The target was a Rap1a/Tai family immunity protein from Pseudomonas, possibly represented by a single domain. The site comprised a largely hydrophobic N-terminal stretch, a central helix with its following loop, and part of a later helix.

Target sequence: MKKIKWAVAAALLMSGQAWSATGNDLISWVPSYERDAMTWESGMLLGYVSGASNMLNGVVFCAPKATNGQNTAIVIKFLKNNPERWGEDATSLVYDALTNSYPKCKKA

Starting binder, a 122-residue nanobody: QVQLQESGGGLVQAGGSLRLSCAASGNLENVAAMGWYRQAPGKERELVAGIKAGGRTIYADSVKGRFTISRDNAKNTVYLQMNSLKPEDTAVYYCAVLRLRVGVKVTFETYWGQGTQVTVSS

Structure prediction before any mutation:
């Protein structure tokens, strides 16, 4: 499986195409990712979280040393701890998971 | 609402340089990225260069090494330095701003400038 780069995820977001994923989609991809399996599901989870987190970092939270793997782990933990929320919009869940874990950006 | 004011387009000979500017104003909360797209006659609009709030940049393969995107955060202005221009770079160049909207859902909204013509003569 090829790693999904932030540039591809950012281009999709900047194109205005809405991805209508939910927490149910995200959690469905978690088993393959946690097994370190080279699957479509592992790539989708990493790509979705990495794409969203890279666009959020520096805007609504500031974590200049955070890695894509760290951000994915935070999102997985958040989903597992909040099963009642799996019907919610995936970007909103990623937003909540990461903004709860990282400091807000300092206003210049 | 975000207003975008583009400048710096024009006519230039092949091999020349231009610098585009885009000043953003209005509600600039949660700007996630700024960038440039272009559209040549008969072609679809394509990404040229982008810069996200953290400073990382992306470029279309066709402009790598020739174009440089930069940003002045204090002025909310993004620049595109275009060097070694070719006739194939002829297009209307559009400034774009990607804003994060936090409401019932978290979404990204794209705002567009009106475009500036760049013409590269041989």

Numbering was sequential along each chain, not by an antibody scheme. All structures and outcomes came from computational prediction, not from an assay. Each mutant was compared with the parent sequence, meaning the best design at that point, and all mutations were in the binder.

Mutant 1, containing lysine 52 to isoleucine and threonine 57 to leucine in CDR2, was predicted to bind more loosely. It could not be placed reliably on the target. Lys52 had packed against target Trp6 and Asn54 and hydrogen-bonded to the latter's backbone, which an isoleucine side chain cannot do. Thr57 had only grazed target Trp6.

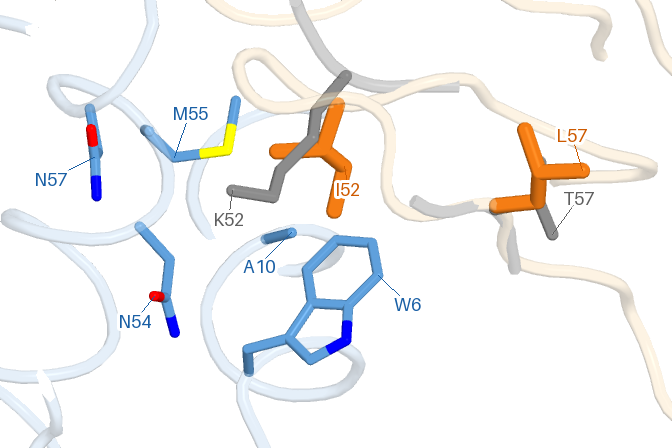
Lysine 52 to isoleucine and threonine 57 to leucine, overlaid on the parent pose near target Trp6 and Asn54, with old side chains gray, new ones orange and target residues blue. Here and below, any dashes link polar atoms that lie close in one sampled model; the text follows the consensus of the predictions, so the two can differ.

In mutant 2, with threonine 57 to leucine and threonine 110 to proline, predicted binding was about as strong as in the parent sequence. Both threonines had been peripheral, and neither replacement made steady contact. The pose shifted, bringing binder Leu100 onto target Val59 but breaking the Lys52 hydrogen bond. The apparent tolerance of Leu57 pointed to Ile52 as the likelier liability in mutant 1.

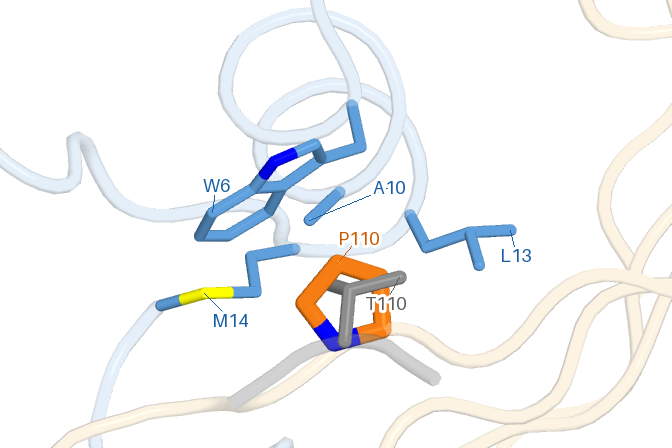
Threonine 110 to proline, with target Leu13 and Met14.

Mutant 3, asparagine 30 to isoleucine with phenylalanine 108 to tryptophan, was computed to be inferior and gave no dependable pose. Asn30 in CDR1 had rested on target Val59, and Phe108 in CDR3 on target Leu13 and Met55. The larger indole may have fitted that hydrophobic patch poorly.

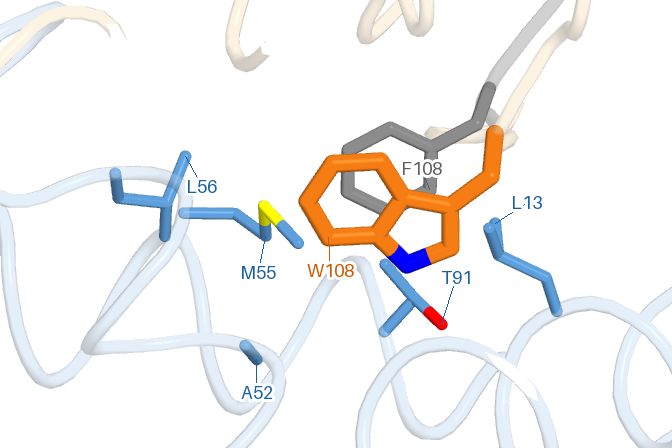
Phenylalanine 108 to tryptophan, with target Leu13, Met55 and Thr91.

Mutant 4, lysine 52 to tyrosine with glycine 54 to arginine, was expected to bind far more strongly. In a shifted pose, Tyr52 packed on target Asn54 and Met55, giving up the lysine's Trp6 contact and hydrogen bond. Where glycine had made no steady contact, binder Arg54 hydrogen-bonded to target Asn54 and packed on Asn57. An aromatic ring beside a long hydrogen-bond donor plausibly suited this partly polar surface. This became the parent sequence.

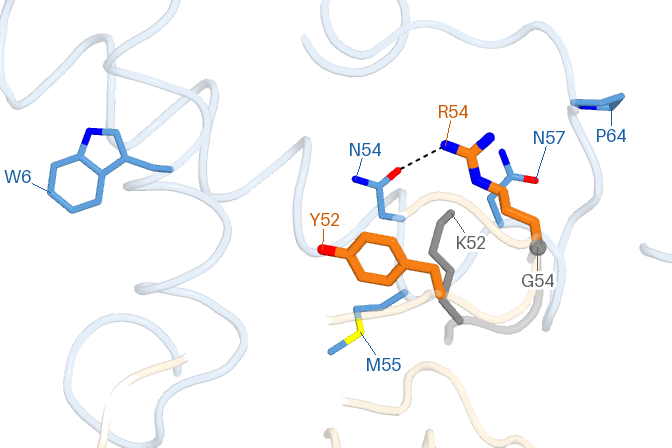
Lysine 52 to tyrosine and glycine 54 to arginine, with target Asn54, Met55 and Asn57.

Mutant 5 tested isoleucine 58 to glutamine and valine 106 to isoleucine, which diminished modelled binding. Neither residue at 58 engaged the target steadily. Ile106 kept valine's packing on target Thr91, Ser92 and Tyr95 and its backbone hydrogen bond to Ser92, so the contacts did not explain the decline.

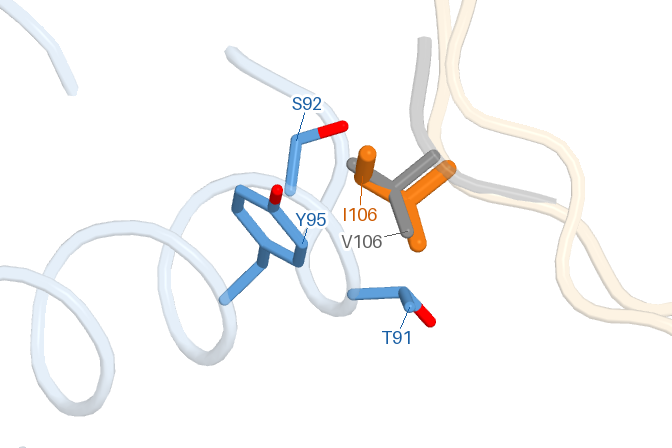
Valine 106 to isoleucine, with target Thr91, Ser92 and Tyr95.

Under alanine 32 to leucine and arginine 54 to tyrosine, in mutant 6, predicted binding was far worse. No reliable complex emerged. Leucine may have crowded target Met55, against which the small Ala32 had sat, while tyrosine may not have reproduced the arginine's contacts with target Asn54 and Asn57.

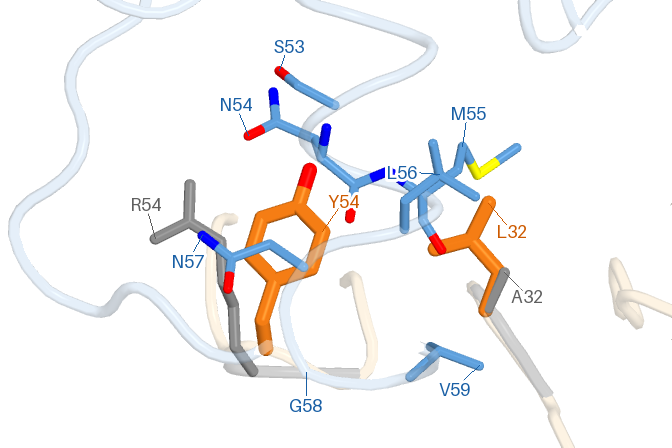
Arginine 54 to tyrosine and alanine 32 to leucine, overlaid on the parent pose near target Asn54, Met55 and Asn57.

Mutant 7, containing arginine 56 to leucine and phenylalanine 108 to methionine, was predicted to bind much more loosely, and its placement was uncertain. The pair removed both a side chain hydrogen-bonded to target Asn54 and the ring that had packed on target Trp19 and Met55.

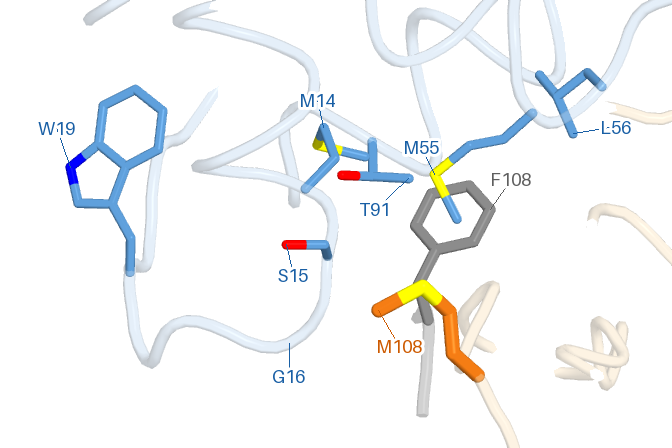
Phenylalanine 108 to methionine, with target Trp19 and Met55.

In mutant 8, with arginine 56 to lysine and phenylalanine 108 to valine, computed binding was far weaker than in the parent sequence. Lys56 kept the charge but lost the hydrogen bond, only brushing target Asn54 and Asn68. The shorter Val108 reached target Met55 but not Trp19. The pose moved, and binder Val106 lost its packing on target Ser92.

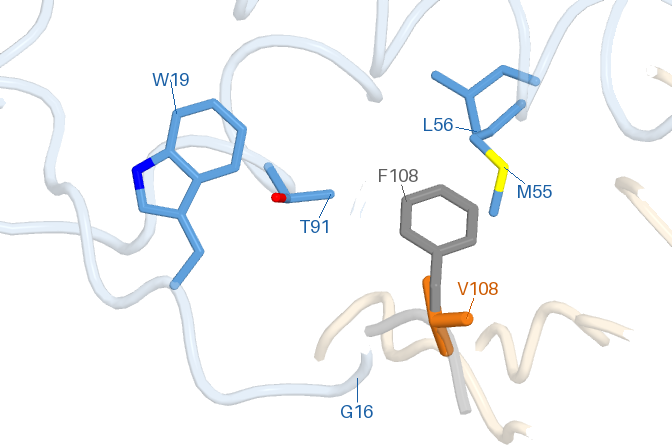
Phenylalanine 108 to valine, with target Trp19 and Met55.

Mutant 9, isoleucine 58 to glutamine with leucine 98 to histidine, was predicted to be superior. His98 in CDR3 kept leucine's contact with target Met55, added packing on Met14 and Ser15, and hydrogen-bonded to the Met14 backbone. Gln58 merely skimmed target Ala7 and Ala10 and had also appeared in the weaker mutant 5. The polar ring of histidine was therefore the likelier contributor, although it was not tested alone. Both mutations entered the parent sequence.

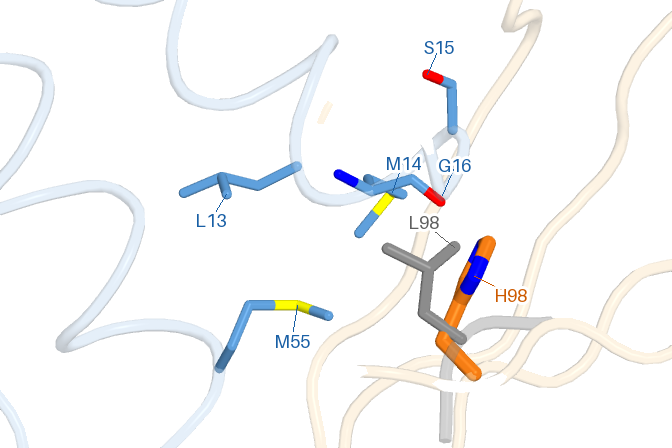
Leucine 98 to histidine, with target Met14, Ser15 and Met55.

Mutant 10, alanine 33 to glycine with alanine 53 to threonine, was expected to bind far more weakly. Gly33 lost alanine's contact with target Met55. Thr53 packed on target Val59, which alanine had only grazed, while binder Leu100 lost its own contact there, suggesting competition for the same surface. A new salt bridge between binder Lys105 and target Asp89 apparently did not compensate.

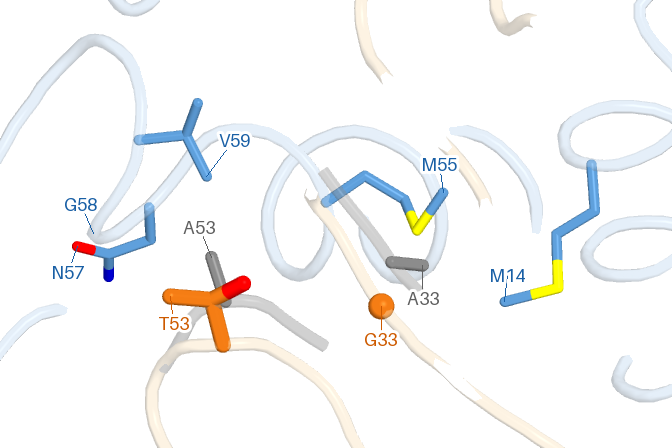
Alanine 53 to threonine and alanine 33 to glycine, with target Met55 and Val59.

Mutant 11 examined glycine 50 to isoleucine and leucine 100 to tyrosine, which reduced modelled binding. Ile50 gained packing on target Leu13, but Tyr100 kept only target Val59 and Val60, losing Leu56. Binder Phe108 and Trp112 gained contacts, whereas Asn30 and Ala33 lost theirs, and framework Tyr37 lost its hydrogen bond to the target Met14 backbone. Leucine may have matched this aliphatic patch better than a flat ring.

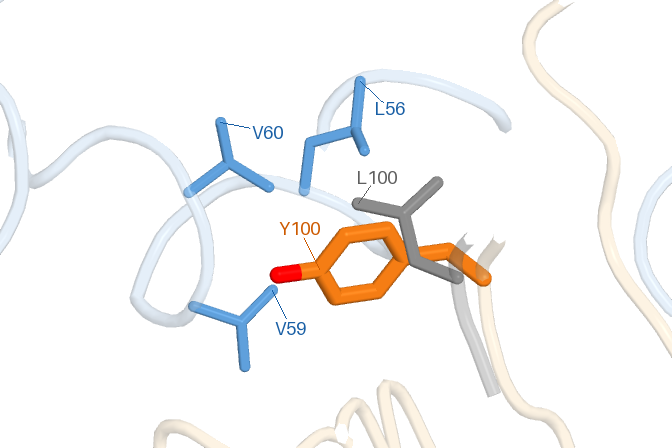
Leucine 100 to tyrosine, with target Leu56, Val59 and Val60.

Under isoleucine 51 to methionine and phenylalanine 108 to isoleucine, in mutant 12, predicted binding was worse. Position 51 lost only a marginal contact with target Met14. Ile108 packed on target Trp19 as well as Met55, and binder Arg54 gained packing on target Pro64, so the contacts left this result unexplained.

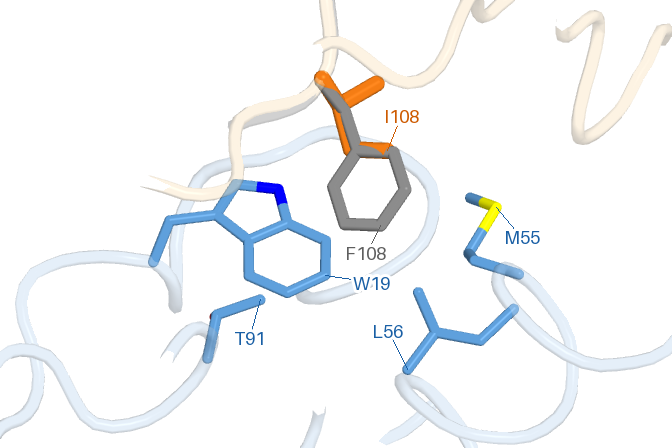
Phenylalanine 108 to isoleucine, with target Trp19 and Met55.

Mutant 13, containing valine 31 to alanine and lysine 105 to glycine, was predicted to bind more loosely. Position 31 stayed marginal to target Val59. Gly105 lost lysine's contact with target Asp89 and only brushed Ser92, and the binder's Tyr37 hydrogen bond disappeared. Removing a positive charge beside the aspartate, or loosening CDR3, could have contributed.

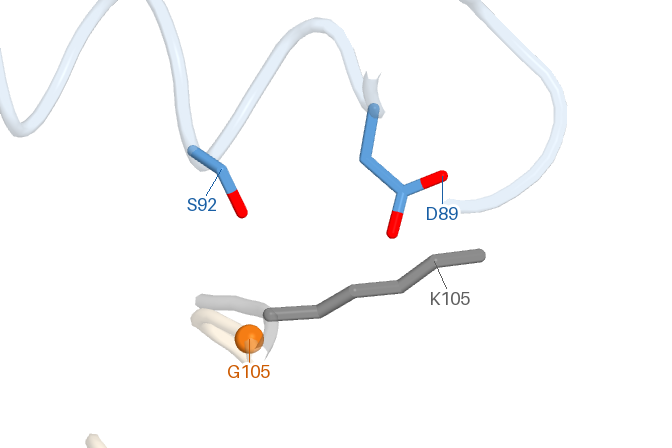
Lysine 105 to glycine, with target Asp89 and Ser92.

In mutant 14, with tyrosine 52 to lysine and leucine 100 to arginine, computed binding was far weaker, and no pose was dependable. Tyr52 had covered target Met14, Asn54 and Met55, and Leu100 target Leu56, Val59 and Val60. Charged side chains were probably ill suited to these mostly nonpolar contacts.

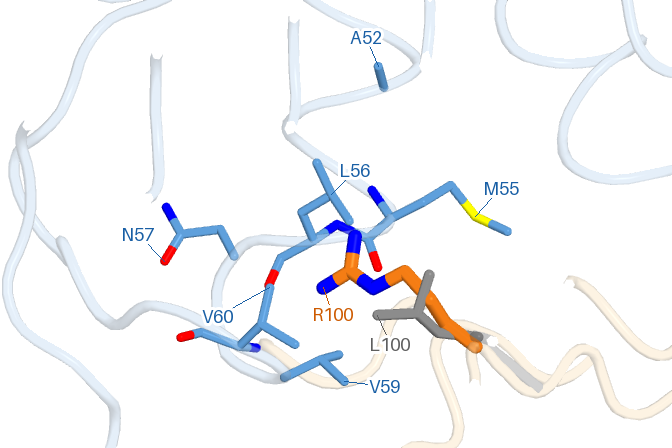
Leucine 100 to arginine, overlaid on the parent pose near target Leu56, Val59 and Val60.

Mutant 15, asparagine 30 to histidine with arginine 54 to lysine, was predicted to be markedly inferior and could not be positioned reliably. Asn30 had contacted target Val59. In this parent, binder Arg54 lay along target Asn57 and Gly58 and hydrogen-bonded to the Pro64 backbone. Its guanidinium group may have mattered beyond charge, although His30 could also have been responsible.

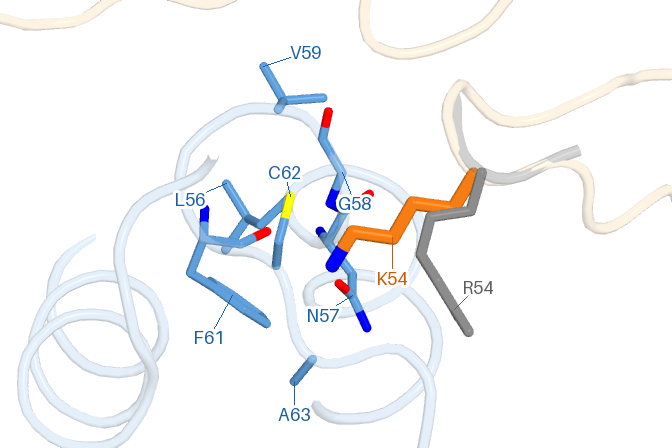
Arginine 54 to lysine, overlaid on the parent pose near target Asn57, Gly58 and Val59.

Mutant 16, alanine 33 to tyrosine with threonine 110 to histidine, was expected to bind more weakly. Tyr33 added target Met14 to the existing Met55 contact. Unlike the peripheral threonine, His110 packed on target Met14, Ser15 and Gly16 and hydrogen-bonded to the Met14 backbone. Binder Tyr37 lost its bond to that backbone, so the larger rings may have displaced an existing interaction.

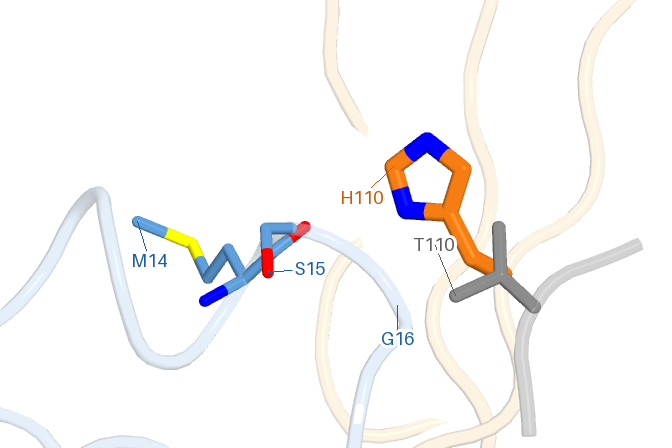
Threonine 110 to histidine, with target Met14, Ser15 and Gly16.

Mutant 17 tested tyrosine 52 to asparagine and glutamine 58 to tyrosine, which sharply diminished modelled binding. No credible pose was obtained. Gln58 had scarcely met the target, so the more evident loss was the Tyr52 ring over target Met14, Asn54 and Met55, though a clash from Tyr58 remained possible.

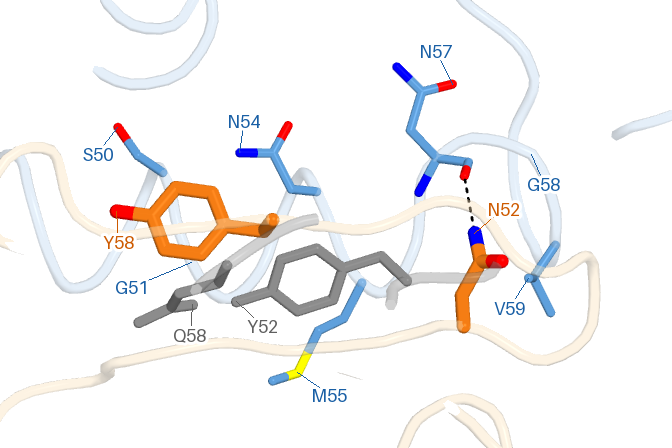
Tyrosine 52 to asparagine and glutamine 58 to tyrosine, with target Asn54 and Met55.

Under glycine 50 to proline and tyrosine 59 to histidine, in mutant 18, predicted binding was far better. Where glycine had grazed target Met14, Pro50 packed on target Trp6 and Leu13. His59 only brushed Trp6, but binder Ala60 now packed on it, and Phe108 gained target Thr91. These gains apparently outweighed the loss of the binder's Ala33 contact with Met55, His98 packing on Met14 and the Tyr37 hydrogen bond. Proline's compact ring may have suited the tryptophan, which Ile50 had not engaged. Both mutations were kept.

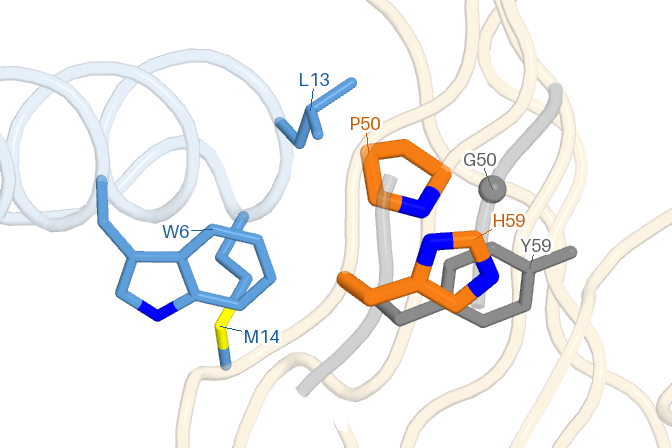
Glycine 50 to proline and tyrosine 59 to histidine, with target Trp6, Leu13 and Met14.

Mutant 18 was the best design overall, with a confidently modelled interface and far stronger predicted binding than the start. It carried Pro50, Tyr52, Arg54, Gln58, His59 and His98.

Final sequence: QVQLQESGGGLVQAGGSLRLSCAASGNLENVAAMGWYRQAPGKERELVAPIYARGRTQHADSVKGRFTISRDNAKNTVYLQMNSLKPEDTAVYYCAVHRLRVGVKVTFETYWGQGTQVTVSS

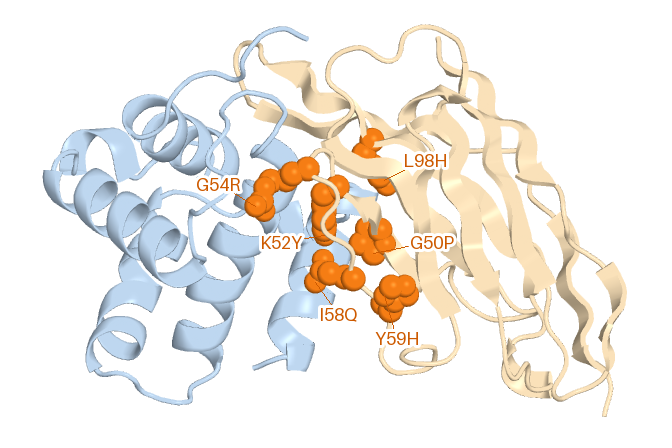
The final complex, with the target pale blue, the binder pale orange and side chains differing from the start as orange spheres.

The predictions favored nonpolar cover for target Trp6 and Leu13, centred on binder Leu47 and Pro50, and a cluster of binder Ala32, Tyr52 and Phe108 around target Met55. They also favored leucine at binder position 100 against target Leu56, Val59 and Val60, valine at 106 against target Thr91, Ser92 and Tyr95, and lysine at 105 beside target Asp89. Preferred polar groups reached the target backbone: Arg54 at Pro64, and His98 at Leu13 in the final model. Binder Arg56 remained against target Asn54 despite lying near the like-charged target Lys5.

The models argued against replacing binder Tyr52, Arg54, Arg56, Leu100 or Phe108, even with similar residues where those were tried, and against enlarging the alanines at 32, 33 and 53. Added contacts did not reliably improve predicted binding. Because every mutation was tested in a pair, these preferences for single positions remained inferences.